# Editing a helical minibinder against a DUF3253 protein

The target is a DUF3253 domain-containing protein from Alphaproteobacteria. Its binding site combines a largely acidic helix, the loop that follows it, a nearby arginine and a stretch close to the C-terminus. The binder has 63 residues and meets this site with two helices.

Target sequence: MSMSQAVEDAIFDLLDKAAPGKSVSPEDVAKAVDPAGWRRELGKVRAVAVGLARAGRIVILRHNKPADPDTFKGVWRMRLPTEAEKEHRA

Starting binder sequence: SNFAKKFSIKQLEILIEIILITIQILKEYGRKINPELAREIIEILREISQTFKLELARQKRAQ

Backbone model:
Amino acid sequence: MSMSQAVEDAIFDLLDKAAPGKSVSPEDVAKAVDPAGWRRELGKVRAVAVGLARAGRIVILRHNKPADPDTFKGVWRMRLPTEAEKEHRA
Amino acid sequence: SNFAKKFSIKQLEILIEIILITIQILKEYGRKINPELAREIIEILREISQTFKLELARQKRAQ
């Protein structure tokens, strides 16, 4: 299983466990992938999350608002898209 | 979305758990057999689970 798939699995596993509409942090995802070396996983988590956001499968958040996956900087979180967001992507 | 409204709170909880188990089986075994098909099915199941979770939360608030 590739490292990208392990990160993606961790993202959706955490989002599936979270309450509807709640966000998860990249640190929690990284810790789910590698508890002892999670800091080294943060770059991969970001890269995978950006790809998922570009595909419309998650929403990247800055200051609790959707952010552009191609330009965002700083502290961020991720959540599942709302039904309206899924329908709008067409 | 309106399809999920047919189910009770208990039924939604059971359906969500069934979907979770099915996803784990697909991750463990289905990817070895046909990785692209397994990925597609997992994506569909995740969408259905999210729909059920949103309706479950709505019904619990209405209690």
């Amino acid at each position: 299983m590739s490292m990208s798939q392990a990160v993606e699995d961790a993202i959706f596993d955490l989002l599936d466990k979270a309450a509807p509409g709640k966000s998860v942090s990249p640190e929690d995802v990284a810790k789910a992938v590698d508890p002892a070396g999670w800091r080294r996983e943060l770059g991969k988590v970001r890269a995978v999350a950006v790809g998922l956001a570009r595909a419309g499968r998650i929403v990247i958040l800055r200051h609790n608002k959707p952010a552009d996956p191609d330009t965002f900087k700083g502290v961020w979180r991720m959540r599942l898209p709302t039904e309206a967001e899924k329908e709008h992507r067409a | 979305s309106n399809f999920a409204k047919k189910f009770s709170i208990k039924q939604l909880e059971i359906l969500i758990e069934i979907i979770l188990i099915t996803i784990q089986i697909l991750k463990e075994y289905g990817r070895k057999i046909n990785p692209e098909l397994a990925r597609e099915i997992i994506e569909i199941l995740r969408e259905i689970s999210q729909t059920f979770k949103l309706e479950l939360a709505r019904q619990k608030r209405a209690q």

All structures and outcomes described here are computed predictions, and none has been measured. Each variant carries one edit to the parent sequence, meaning the best design so far.

## Lys53Leu

Binder Lys53, on helix 2, hydrogen-bonds to the backbone of target Asp16. Of the parent sequence and the Lys53Leu variant, the better predicted binder is the parent. The variant has no reliable placement on the target, plausibly because a leucine side chain cannot donate a hydrogen bond.

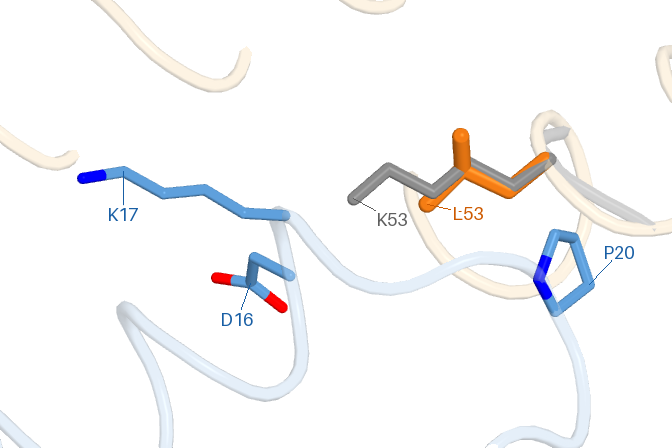
Lys53Leu is laid onto the parent's pose, with the old side chain gray, the new one orange, and target Asp16, Lys17 and Pro20 blue. Each close-up shows one of several predicted models, with close polar atoms joined by dashes; a bond that most other predictions lack is treated as absent in the text.

## Arg31Met

On binder helix 1, Arg31 rests against target Gln5 and forms a salt bridge with Asp9. The prediction for Arg31Met is likely worse binding, so the parent stays. No dependable pose emerges. Methionine is long but uncharged, which suggests that length alone cannot replace arginine here.

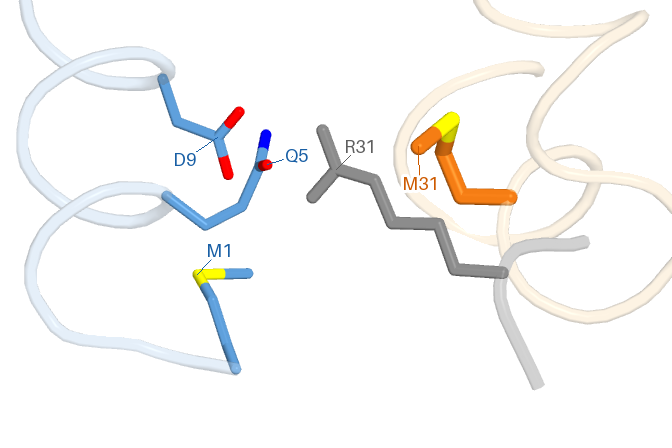
Arg31Met is shown with target Met1, Gln5 and Asp9.

## Arg31Lys

Arg31Lys puts a different positive side chain at the binder position facing target Gln5 and Asp9. The modelled complex appears less stable than that of the parent, which is retained. The variant's placement is uncertain. Charge alone seems insufficient, perhaps because lysine lacks arginine's broad, flat array of hydrogen-bond donors.

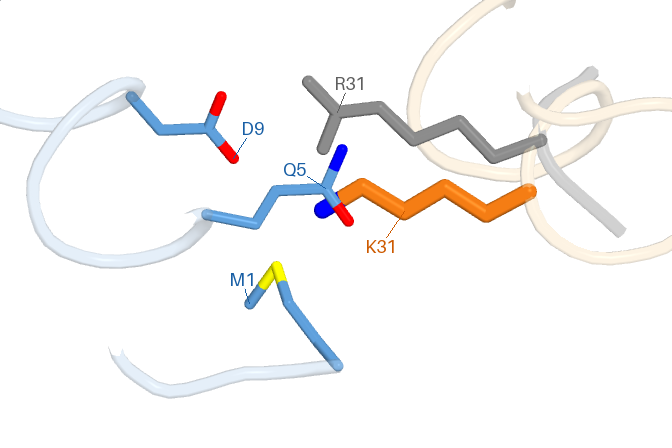
Arg31Lys is laid onto the parent's pose beside target Met1, Gln5 and Asp9.

## Glu43Asp

Binder Glu43, on helix 2, lies against target Arg57 and forms a salt bridge with it. Between the parent sequence and Glu43Asp, neither is predicted to bind better, and the parent stays. The shorter aspartate keeps the bridge but gives up the packing, so the exact reach of the acid seems to matter little.

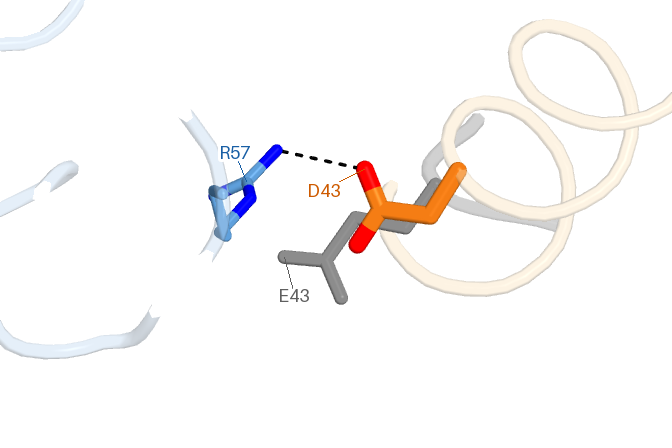
Glu43Asp is shown with target Arg57.

## Lys27Asn

Binder Lys27, on helix 1, packs against target Asp9 and forms a salt bridge with Asp13. Lys27Asn is expected to bind worse and is set aside. Its position on the target is unresolved, probably because the short, neutral asparagine cannot maintain the ion pair.

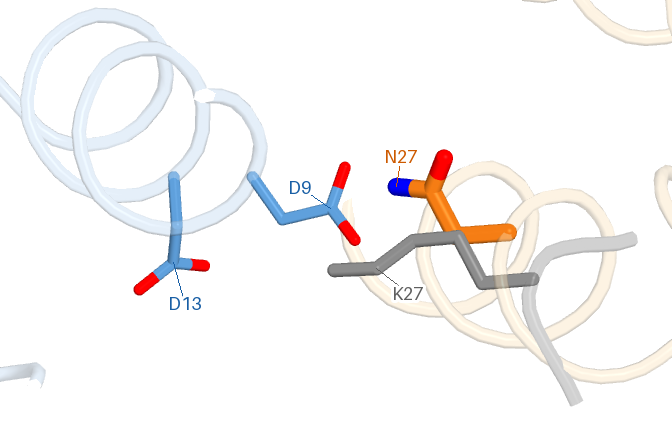
Lys27Asn is shown with target Asp9 and Asp13.

## Lys27Leu

Lys27Leu places a hydrophobic side chain where the binder's lysine meets target Asp9 and Asp13. With this edit, the computed complex appears less stable, so lysine remains. The variant settles into no convincing pose. A hydrocarbon is presumably a poor partner for these carboxylates.

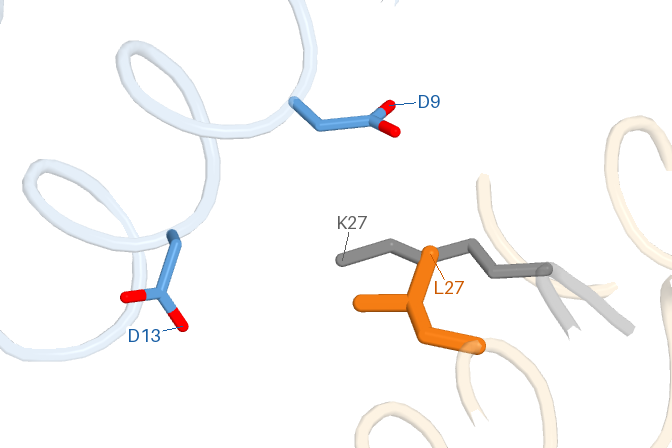
Lys27Leu is shown with target Asp9 and Asp13.

## Arg39Asn

Binder Arg39, on helix 2, makes no consistent contact with the target. Of the parent sequence and Arg39Asn, the variant is by far the better predicted binder, and it becomes the parent.

Asn39 hydrogen-bonds to target Gln5. Elsewhere, binder Arg46 gains a salt bridge with target Glu8, binder Lys53 gains one with target Asp16, and binder Leu54 packs against target Glu83. The compact amide may fit beside Gln5 in a way that seats the whole helix better.

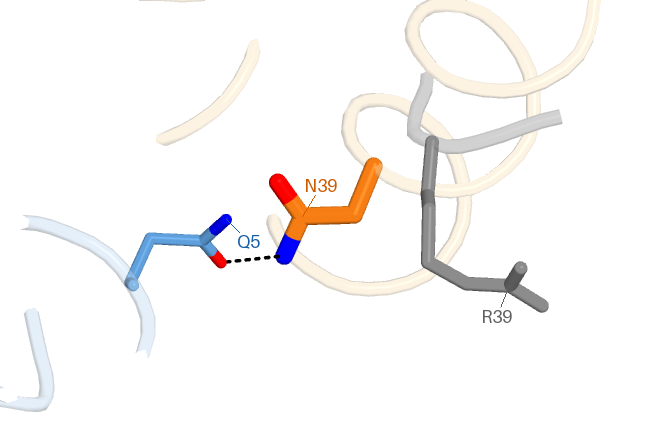
Arg39Asn is shown with target Gln5.

## Arg46Asn

Binder Arg46, on helix 2, now bridges to target Glu8 and Asp9 and lies against Phe12, close to the like charge of target Arg57. The forecast for Arg46Asn is much worse binding, and the edit is dropped. No reliable pose is found. Losing the salt bridges and aromatic packing probably outweighs any relief from repulsion.

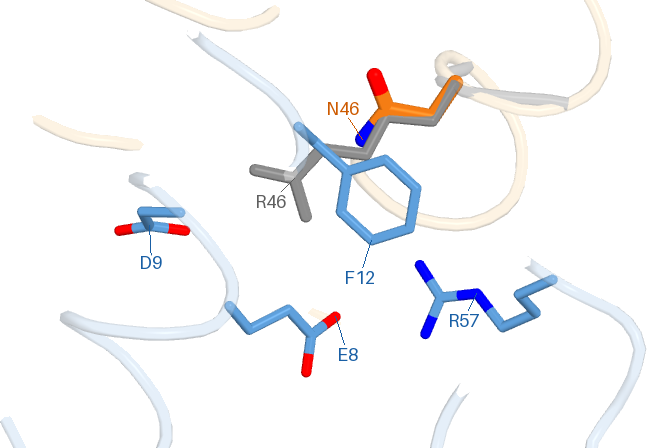
Arg46Asn is laid onto the parent's pose beside target Glu8, Asp9, Phe12 and Arg57.

## Lys27Gln

Lys27Gln substitutes a fairly long, neutral amide for the binder lysine that contacts target Asp9 and Asp13. The modelled complex appears far less stable, and the parent stands.

Gln27 hydrogen-bonds to target Asp13, but the pose shifts. Binder Arg46 leaves target Glu8, Asp9 and Arg57 to pair with Asp13 and Asp16, while binder Lys53 bonds to the backbone of target Ala18. A positive charge at position 27 may therefore help hold the binder in register along the acidic helix.

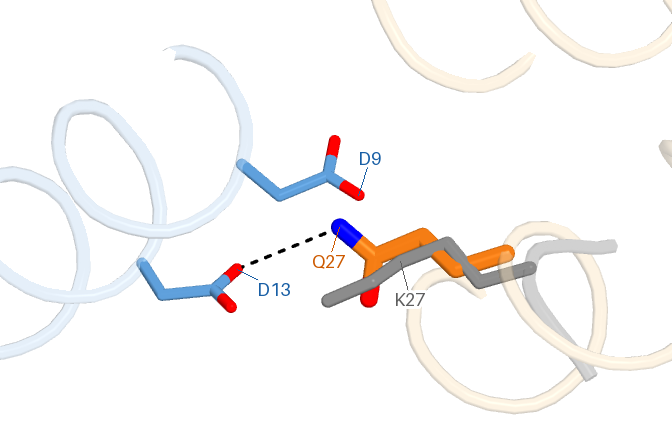
Lys27Gln is shown with target Asp9 and Asp13.

## Arg46Ser

Arg46Ser puts a small polar residue in place of the binder arginine that reaches target Glu8, Asp9 and Phe12. Of the two sequences, the parent is predicted to bind far better and is kept. The variant cannot be placed with confidence. Like asparagine, serine seems to lack the charge and reach this position needs.

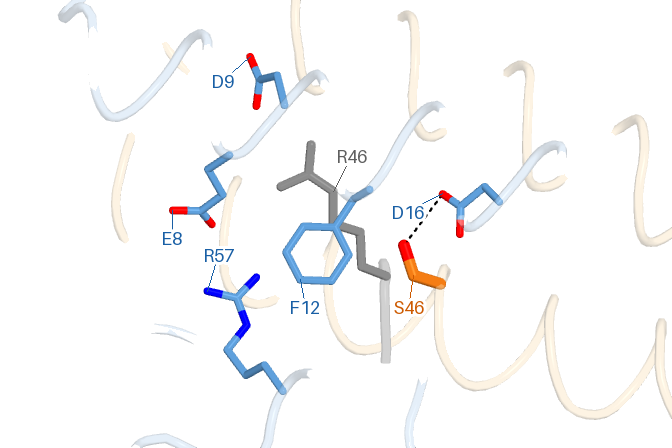
Arg46Ser is shown with target Glu8, Asp9, Phe12, Asp16 and Arg57.

## Asn39Thr

Binder Asn39 hydrogen-bonds to target Gln5, and Asn39Thr offers a hydroxyl instead of the amide. Much worse binding is predicted, so asparagine stays.

Thr39 only grazes Gln5. Binder Arg46 trades target Glu8 for Asp13, and binder Glu43 comes near the like charge of target Glu8. Being smaller than arginine is apparently not enough at position 39, and asparagine's particular hydrogen bond probably matters.

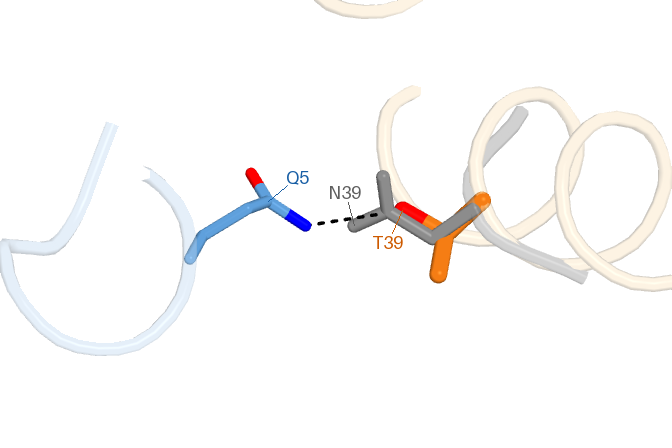
Asn39Thr is shown with target Gln5.

## Leu20Ile

Binder Leu20, on helix 1, lightly brushes target Asp16. With Leu20Ile, the computed complex appears about as stable as before, and the parent is unchanged. Ile20 has no persistent target contact, and the marginal one it loses probably contributes little.

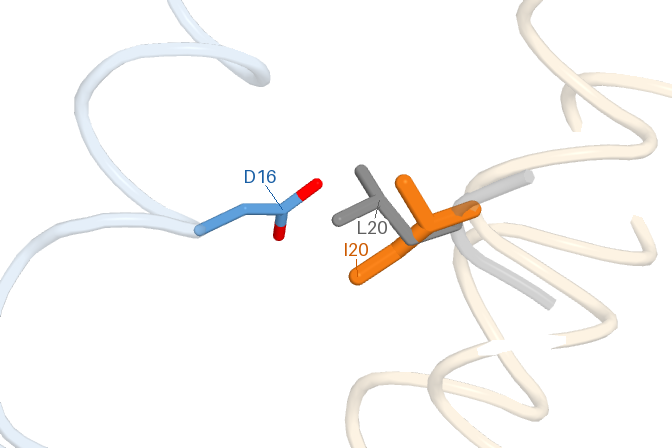
Leu20Ile is shown with target Asp16.

## Arg31Ser

Arg31Ser shortens the binder side chain that lies on target Gln5 and pairs with Asp9. Between parent and variant, predicted binding strongly favors the parent, which is retained. The variant has no well-defined pose, consistent with serine being unable to reproduce either the packing or the salt bridge.

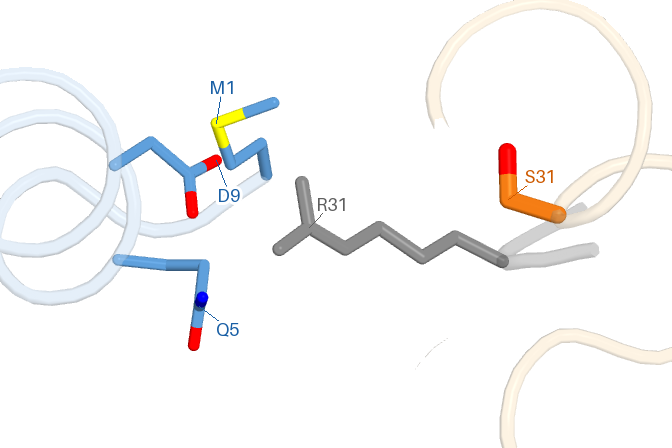
Arg31Ser is shown with target Met1, Gln5 and Asp9.

## Glu43Arg

Glu43Arg reverses the charge of the binder residue that packs and forms a salt bridge with target Arg57. The prediction is likely better binding, and the edit joins the parent sequence.

Arg43 still lies against Arg57, without the bridge. These contacts do not explain the gain. Arginines can stack on one another, and a more positive binder may suit the acidic helix nearby, but both ideas are conjecture.

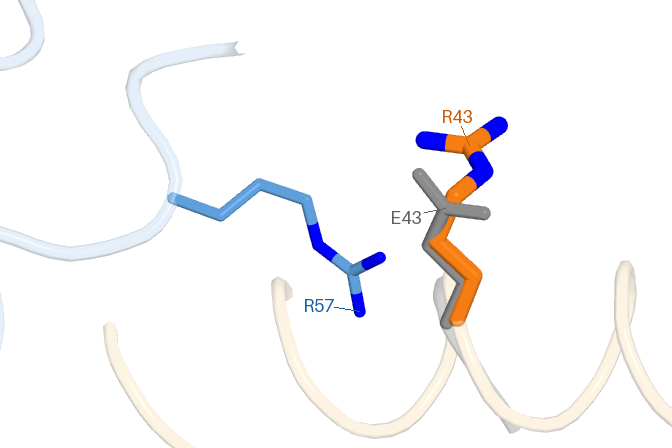
Glu43Arg is shown with target Arg57.

## Ile16Arg

Binder Ile16, on helix 1, has no lasting contact with the target. Carrying Ile16Arg, the modelled complex appears more stable, and this variant becomes the parent.

Binder Arg16 forms a salt bridge with target Asp16. Binder Leu20 now packs against that same aspartate, and binder Lys53 gains hydrogen bonds to the backbone of target Leu15 and Ala18. The long, positive side chain probably draws this end of the interface together.

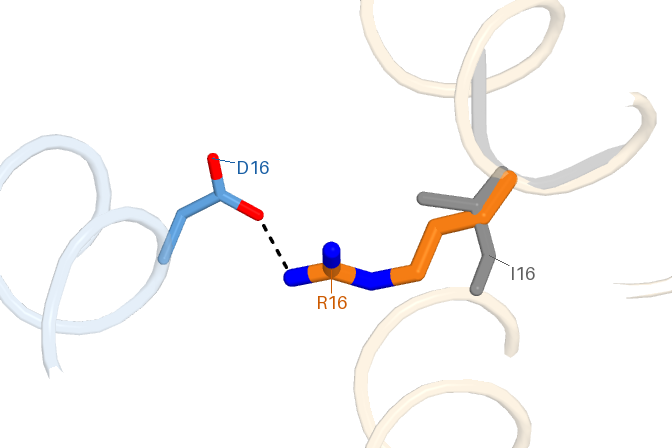
Binder edit Ile16Arg is shown with target Asp16.

## Arg31Asn

Binder Arg31 now hydrogen-bonds to target Gln5, besides packing against it and pairing with Asp9. Of the parent sequence and Arg31Asn, the parent is much the stronger predicted binder and remains in place.

Asn31 makes only glancing contact with target Met1. Binder Asn39 rests on target Gln5 without its hydrogen bond, and binder Arg46 loses its bridge to target Glu8. Arg31 thus seems to support a network beyond its own contacts.

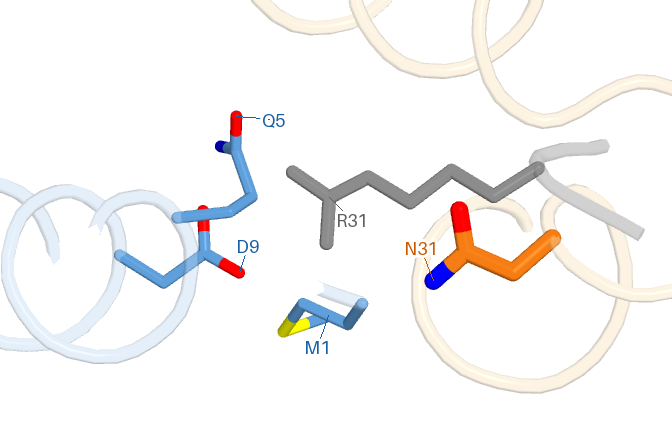
Arg31Asn is shown with target Met1, Gln5 and Asp9.

## Gln50Leu

Binder Gln50, on helix 2, sits against target Leu80 and hydrogen-bonds to Lys86. Gln50Leu is expected to bind better and is carried forward.

Leu50 nestles among target Leu80, Pro81 and Lys86. Binder Thr51 takes up a hydrogen bond to Lys86, and binder Glu47 gains a salt bridge with target Arg89. Leucine probably suits this largely nonpolar patch, while its neighbor satisfies the lysine's polar tip.

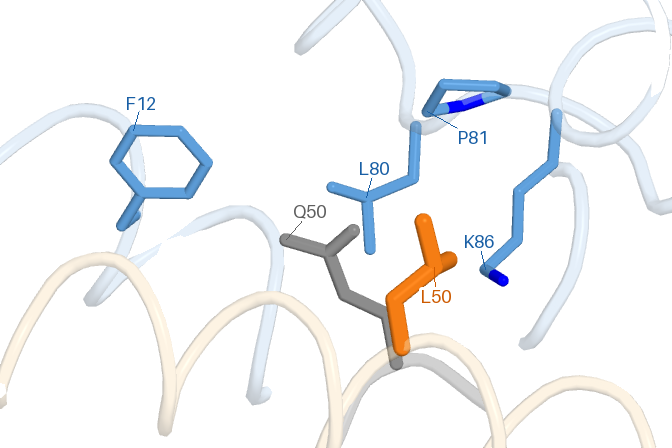
Gln50Leu is shown with target Phe12, Leu80, Pro81 and Lys86.

## The resulting design

The best design combines Arg39Asn, Glu43Arg, Ile16Arg and Gln50Leu. It is predicted to bind far better than the starting sequence, and its interface is modelled with confidence.

Final binder sequence: SNFAKKFSIKQLEILREIILITIQILKEYGRKINPELANEIIRILREISLTFKLELARQKRAQ

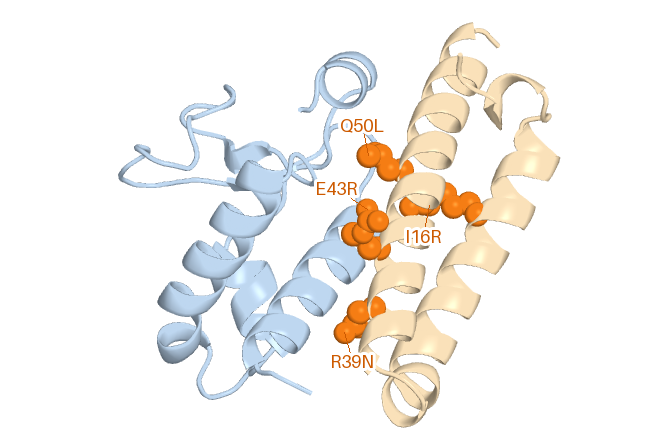
The final complex is shown with the target pale blue, the binder pale orange, and side chains that differ from the start as orange spheres.

## What this target wants from a binder

The predictions favor long, positive side chains along the target's acidic helix. Binder Arg31 pairs with target Asp9, binder Lys27 with target Asp13, and binder Arg16 with target Asp16. Binder Arg46 spans target Glu8 and Asp9 while lying against Phe12. Hydrogen bonds secure the ends of this stretch, from binder Asn39 to target Gln5 and from binder Lys53 to the target backbone at Leu15, Asp16 and Ala18.

Away from that helix, they favor a hydrophobic leucine at binder position 50, against target Leu80 and Pro81, with polar neighbors to meet target Lys86 and Arg89. At binder position 43, arginine is preferred to an acid despite facing target Arg57. Binder position 20 tolerates isoleucine in the background tested.

The changes to avoid, according to the predictions, are neutral replacements for binder Lys27, Arg31 or Arg46, leucine at position 53, and arginine or threonine at position 39. At position 31, even lysine falls short, so both the shape and the charge of the side chain appear to count.